# Reviewing a nanobody against a Persephonella HEPN domain-containing protein

The starting design was a nanobody that sat across a helical face and a neighbouring loop of a HEPN domain-containing protein from Persephonella. All structures and binding effects described here were computed, and none was measured.

Target sequence: MREDLITLAERELNEVATLLNESFCDDGLVFHHLRNGVLYLLKALAEEYNLDYEGIESISDLVALIERKTTVKFPEYMQSIIDLEDIMVPDDCTTSICYDPEMYGDILDAVENLKEFVEKEIESL

Starting nanobody: EVQLVESGGGVVQPGGSLRLSCAASGSVDNVRSMAWYRQAPGKQRELVALITSRGFTLSADSVKGRFTISRVNAKDTVYLQMNSLRPEDTALYYCYMKKREGHHNLDYWGQGTLVTVSS

Predicted starting complex, target first:
């Protein structure tokens, strides 16, 4: 199950890279895939620590669960990733968000750092 | 409970400017983001601009470079500076707030303020 979660995370993050290579405004797809990738990474870490994350679908709640139940302390960039959920659009609304290299670059860097962090934590157990 | 009150809408000529404001009242603890949405007749409500509690901002492609969202931290008041207005910006503009209480996100909407851009 853990191996499947990392594979799912990689698939979501590869989709983000594909969408950004097209250099266009999306309808929230980049943020959607990015969030899913982060959720899979956090669930993989939670599963490695044998934590019960059933029904948790929020980045902030998963971070809180892991930090509350383990000695893991996420680096400061994790706050930028948590903020990703604050920009998600309600279902009955639409959007056209254009790629901003400075904005996306910072978030993408944070997510890559998180992937490395999660993989390192899992390896050390 | 939160109430959002918009102001600053009106009629303006193409190329003109308006500044919308949204004041929040009631419990404003744990605000995650505030935003402006708009809805023109016959269209779906769409995001115009958003600002998070940490000050991160983004805006829709259709208004990028023309509209700027900002926030006054001391009052939990959000503004939308609208420059170079075009007829297609005509819409009812809604203030939106996302708030976190426990494990739940709560969405709050204002009543809207009308912006009409016509010559």
């Amino acid at each position: 199950m853990r191996e499947d979660l990392i594979t799912l995370a990689e698939r979501e993050l590869n989709e983000v890279a594909t969408l950004l290579n097209e250099s266009f405004c999306d309808d929230g797809l980049v943020f959607h895939h990015l969030r899913n990738g982060v959720l899979y990474l956090l669930k993989a870490l939670a599963e490695e620590y044998n934590l019960d994350y059933e029904g948790i679908e929020s980045i902030s709640d998963l971070v809180a669960l892991i930090e509350r139940k383990t000695t893991v302390k996420f680096p400061e960039y994790m706050q930028s990733i948590i903020d990703l959920e604050d920009i998600m659009v309600p279902d009955d609304c639409t959007t056209s968000i254009c790629y901003d290299p400075e904005m996306y670059g910072d978030i993408l860097d944070a997510v890559e750092n998180l992937k490395e962090f999660v993989e390192k934590e899992i390896e050390s157990l | 409970e939160v109430q959002l009150v918009e102001s600053g809408g009106g009629v303006v000529q193409p190329g003109g400017s308006l500044r919308l404001s949204c004041a929040a009242s009631g419990s404003v603890d744990n605000v995650r983001s505030m935003a402006w949405y708009r809805q023109a007749p016959g269209k779906q409500r769409e995001l115009v601009a958003l600002i998070t509690s940490r000050g991160f901002t983004l805006s829709a492609d259709s208004v990028k470079g023309r509209f700027t969202i900002s926030r006054v931290n001391a009052k939990d008041t959000v503004y939308l500076q609208m420059n170079s207005l075009r007829p297609e910006d005509t819409a009812l503009y809604y203030c939106y707030m996302k708030k976190r209480e426990g494990h739940h996100n709560l969405d709050y909407w204002g009543q809207g303020t009308l912006v009409t851009v016509s010559s």

Numbering runs sequentially along each chain, without an antibody scheme. The binder's CDR1 and CDR2 met the helix carrying target D83, D86 and I87, while CDR3 reached target D61 and P90. The framework lay along the target loop from P90 to C98, where binder R45 and L47 made backbone hydrogen bonds with target T94.

## Round 1: R to I at position 54

The first mutation put isoleucine in place of CDR2 residue R54, which rested against target Q79 and formed a salt bridge with D83. The variant ranked far worse than the start. It had no reliable bound pose, plausibly because a short hydrocarbon side chain could not pair with the acidic D83.

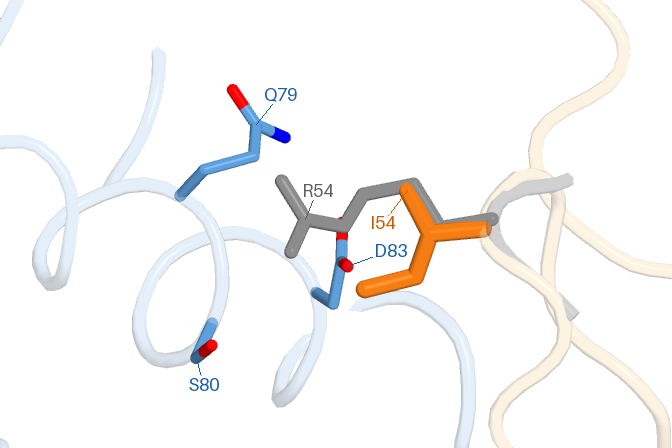
R to I at position 54 is overlaid on the earlier pose, with the old side chain gray, the new one orange and target Q79, S80 and D83 blue. Dashes in these pictures mark polar contacts in a single prediction; the text goes by what most predictions agree on, which may be fewer bonds.

## Round 2: R to S at position 100

In CDR3, R100 formed a salt bridge with target D61 before it was changed to serine. Predicted binding was much weaker, and the start remained the working design. The variant could not be placed with confidence, and serine probably lacked both the reach and the charge to hold that aspartate.

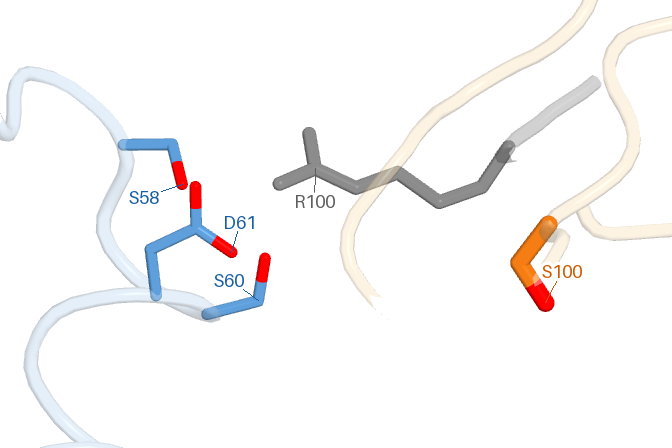
R to S at position 100 is shown beside target S58, S60 and D61.

## Round 3: L to M at position 50, K to M at 98, R to E at 100

Binder L50 lay against target I87, binder K98 hydrogen-bonded to the backbone of target E85 and M88, and binder R100 paired with target D61. Replacing all three was predicted to impair binding severely. No dependable pose emerged. Glutamate facing an aspartate was a likely source of repulsion, although the three effects could not be separated.

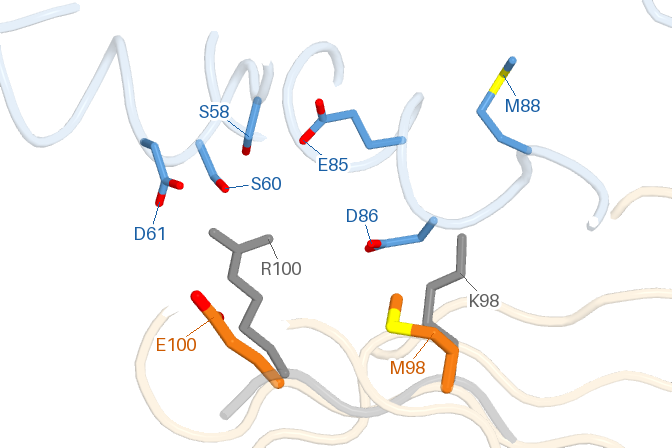
K to M at position 98 and R to E at 100 are overlaid on the earlier pose near target D61, E85, D86 and M88.

## Round 4: Y to F at position 96

This mutation removed the hydroxyl from Y96, a CDR3 residue that leaned on target P90. The variant ranked better and became the working design.

F96 kept the proline contact, suggesting that the aromatic ring was the useful part. Elsewhere, binder F56 gained contact with target Y104, and binder K98 lost its hydrogen bond to the target E85 backbone. These changes did not clearly explain the gain.

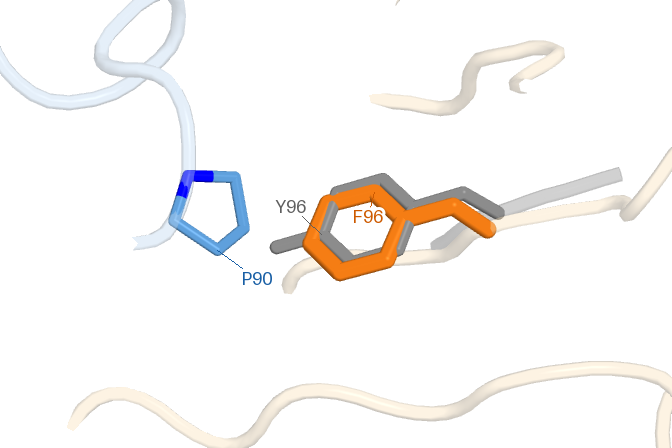
Y to F at position 96 is shown with target P90.

## Round 5: F to V at position 56

Valine replaced F56 of CDR2, whose ring touched target I87, M103 and Y104. The change was expected to hurt greatly and was dropped. No convincing complex was found, perhaps because valine was too small to span those three residues.

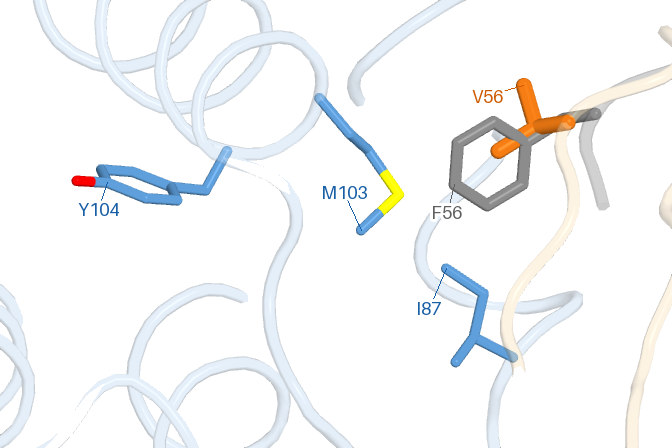
F to V at position 56 appears with target I87, M103 and Y104.

## Round 6: R to L at position 54

Binder R54, still against target Q79 and paired with D83, was changed to leucine. The result ranked far below the working design, and its placement was uncertain. Leucine branches differently from isoleucine but fared similarly, which pointed to the missing charge or reach.

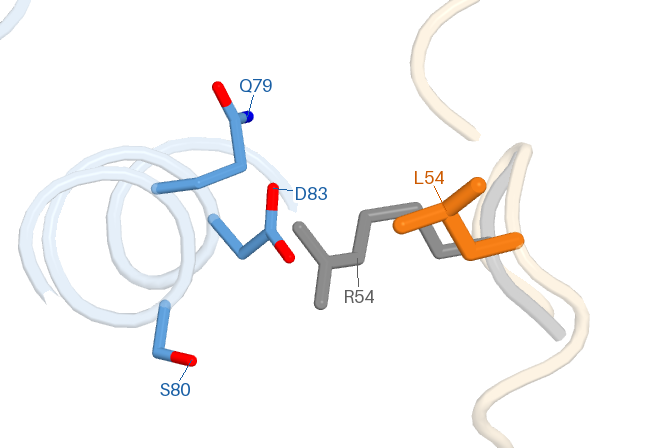
R to L at position 54 is laid onto the earlier pose beside target Q79, S80 and D83.

## Round 7: L to T at position 58

In CDR2, L58 touched I97 in the target loop. With threonine there, predicted binding was far weaker. The variant had no trustworthy pose, and the shorter, more polar side chain may have left this largely hydrophobic patch poorly covered.

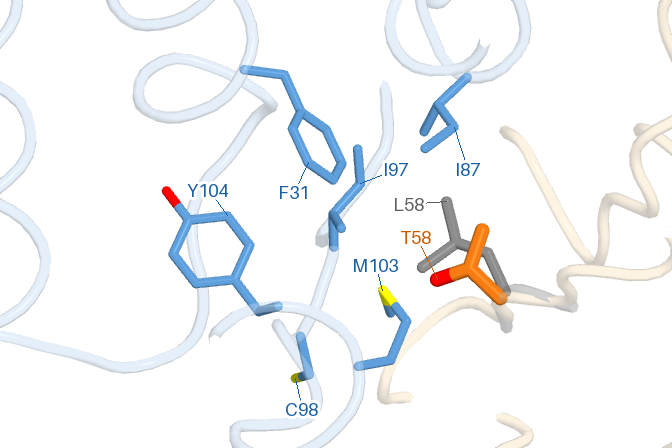
L to T at position 58 is shown among target F31, I87, I97 and Y104.

## Round 8: G to P at position 55, F to R at 56, L to R at 58

Three CDR2 residues changed together. Binder G55 had no steady contact, F56 touched target I87, M103 and Y104, and L58 touched target I97. The combination was predicted to improve binding, and all three mutations were carried forward.

R56 formed a salt bridge with target D106, hydrogen-bonded to the M103 backbone and lay against I107. R58 paired with target D27, nestled among F31, I87, I97 and Y104, and hydrogen-bonded to Y104 and the I87 backbone. P55 made no steady contact. Arginine probably suited this region because its long stem could cover hydrophobic surface while its tip reached acids at the edge. No single mutation could be credited.

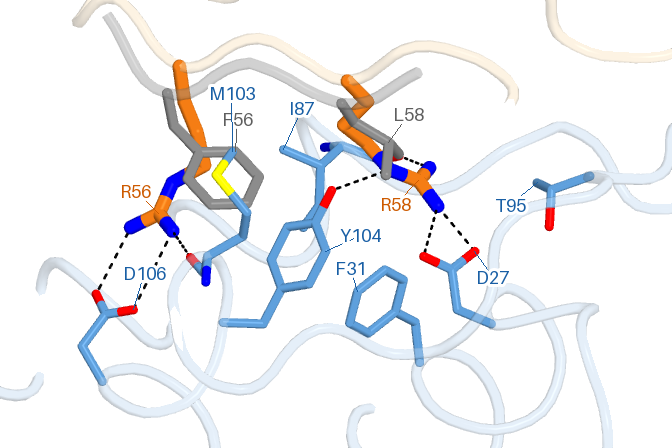
F to R at position 56 and L to R at 58 are shown with target D27, F31, I87, M103, Y104 and D106.

## Round 9: R to P at position 58

Proline replaced binder R58, which linked target D27 with the patch of F31, I87, I97 and Y104. This variant ranked worse and was set aside.

P58 retained only the contact with target I97, and binder S33 lost its hydrogen bond to the target D86 backbone. Losing arginine's many interactions was the likely cause, though proline may also have strained the backbone.

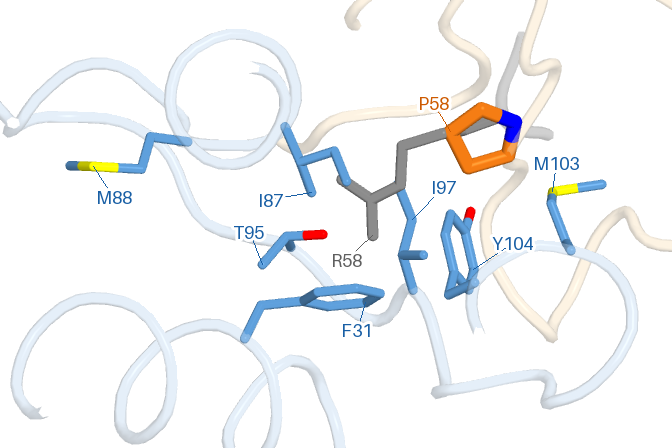
R to P at position 58 appears among target F31, I87, I97 and Y104.

## Round 10: R to Y at position 32, L to V at 50, R to M at 54

Binder R32, in CDR1, formed a salt bridge with target D86, while L50 touched target I87 and R54 engaged target Q79 and D83. Together, the three mutations were expected to hurt badly. No bound arrangement was predicted with confidence. Removing two positive charges from one acidic helix was a plausible reason, and the valine's share was unknown.

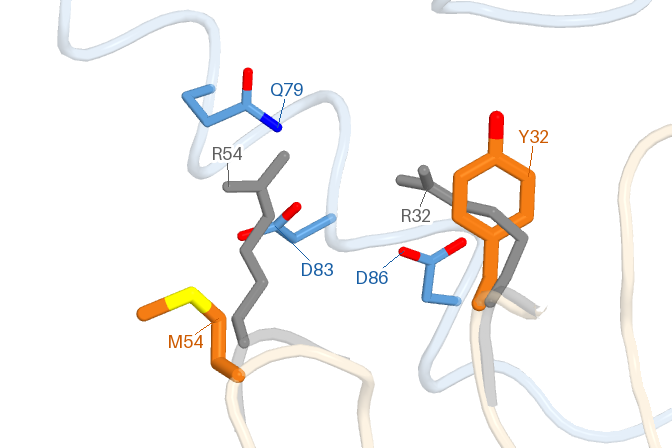
R to Y at position 32 and R to M at 54 are overlaid on the earlier pose near target Q79, D83 and D86.

## Round 11: R to Y at position 32

Here tyrosine replaced binder R32, the partner of target D86, with no other change. Predicted binding was far weaker than for the working design. Again there was no reliable pose, which suggested that a neutral aromatic side chain could not substitute for the salt bridge.

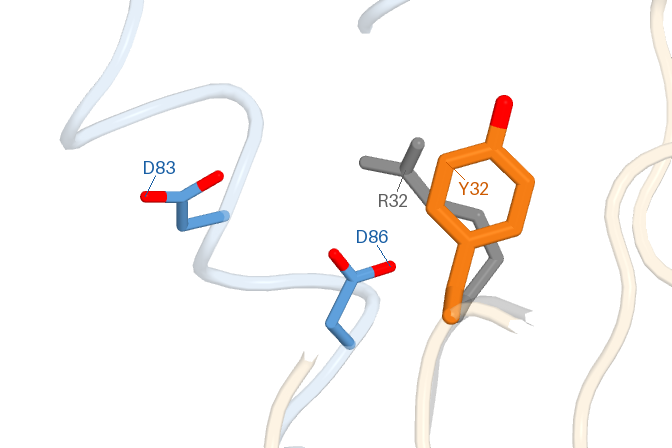
R to Y at position 32 is laid onto the earlier pose beside target D83 and D86.

## Round 12: T to S at position 52

This mutation removed a methyl group from CDR2 residue T52, which pressed against target D86. It was expected to help, and the variant became the working design.

S52 only grazed target D86 and I87, while binder R56 gained contacts with target D83 and I87. A backbone hydrogen bond between binder D61 and target S96 was lost. The smaller serine may have given R56 room to settle against the helix.

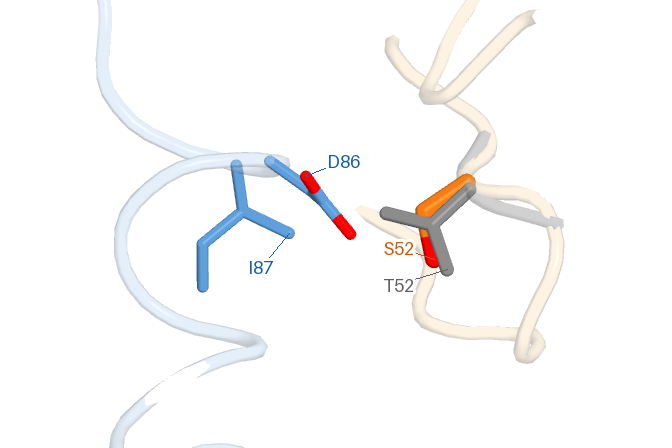
T to S at position 52 is shown with target D86 and I87.

## Round 13: R to L at position 54

Leucine was tried again in the remodelled CDR2, where R54 still touched target Q79 and paired with D83. It ranked far worse. The complex could not be modelled confidently, so the nearby arginines at binder positions 56 and 58 apparently did not compensate.

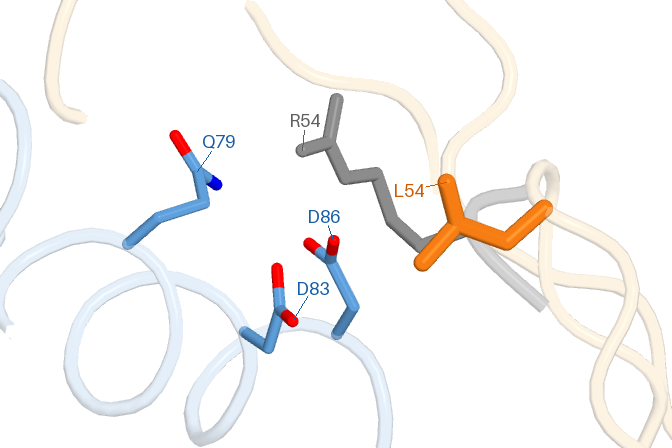
R to L at position 54 is overlaid on the earlier pose with target Q79, D83 and D86.

## Round 14: R to M at position 54

Methionine, which is long and flexible but uncharged, replaced binder R54 opposite target Q79 and D83. The mutation was predicted to impair binding sharply and was not kept.

The pose shifted, and M54 merely brushed target Q79. Binder R58 also lost its salt bridge with target D27, and binder E46 its hydrogen bond to target S96. The pairing of R54 with D83 therefore seemed to help position the wider interface.

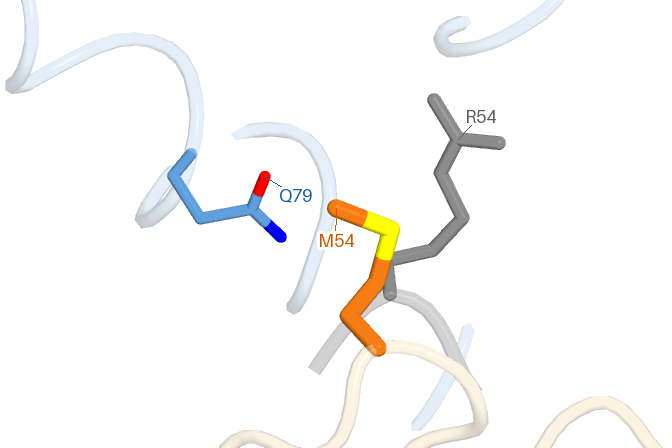
R to M at position 54 is shown near target Q79, with the old binder laid onto the new pose.

## Round 15: S to T at position 52, P to G at 55, R to L at 58

These mutations restored three starting residues. Binder S52 had lightly touched target D86 and I87, P55 had no steady contact, and R58 had paired with target D27 across the hydrophobic patch. Predicted binding was weaker, so the working design stood.

L58 touched target I87, I97 and Y104 but lacked the D27 salt bridge, the F31 contact and the backbone hydrogen bond to I87. T52 made only glancing contacts, and G55 no steady ones. Position 58 was the likeliest cause, though it was not isolated.

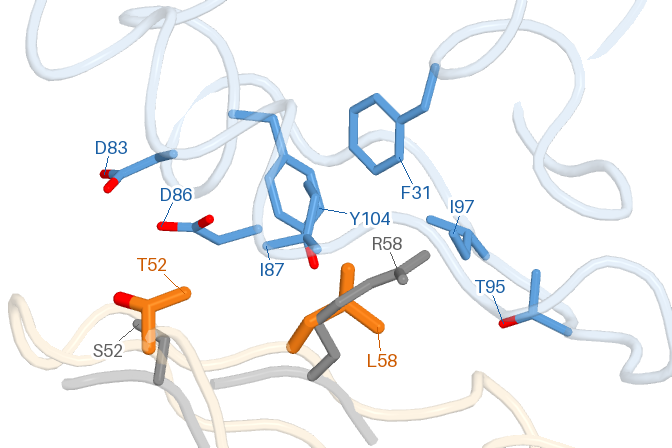
R to L at position 58 and S to T at 52 are shown with target F31, D83, D86, I87, I97 and Y104.

## The final design

The best design came from round 12 and ranked far better than the start, with a confidently predicted interface. It carried T to S at position 52, G to P at 55, F to R at 56, L to R at 58 and Y to F at 96.

Final nanobody: EVQLVESGGGVVQPGGSLRLSCAASGSVDNVRSMAWYRQAPGKQRELVALISSRPRTRSADSVKGRFTISRVNAKDTVYLQMNSLRPEDTALYYCFMKKREGHHNLDYWGQGTLVTVSS

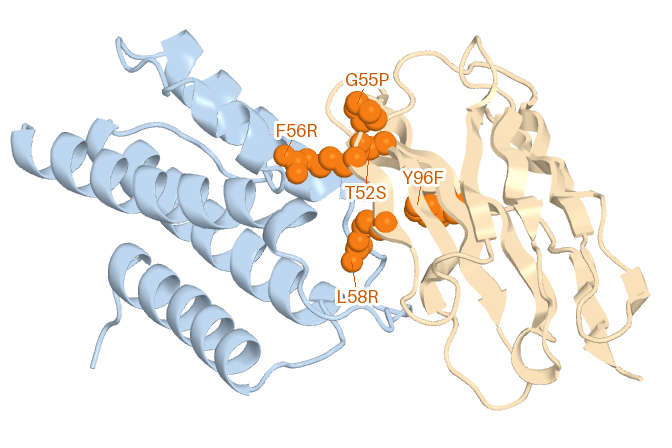
The final complex is shown with the target pale blue, the binder pale orange and the side chains that differ from the start as orange spheres.

## What this target wants from a binder

The predictions favored long, positively charged side chains facing the target's acids: binder R32 at target D86, R54 at D83 and R100 at D61. They also favored arginines at binder positions 56 and 58, introduced together with P55, which covered the hydrophobic patch around target I87 while reaching D106 and D27. Serine was preferred to threonine at binder position 52, and phenylalanine to tyrosine at 96. The framework contacts with the target loop largely persisted, but those residues were never mutated.

The changes to avoid were hydrophobic replacements at binder position 54, tyrosine at 32, loss of the positive charge at 100, and short side chains such as valine at 56 or threonine and proline at 58.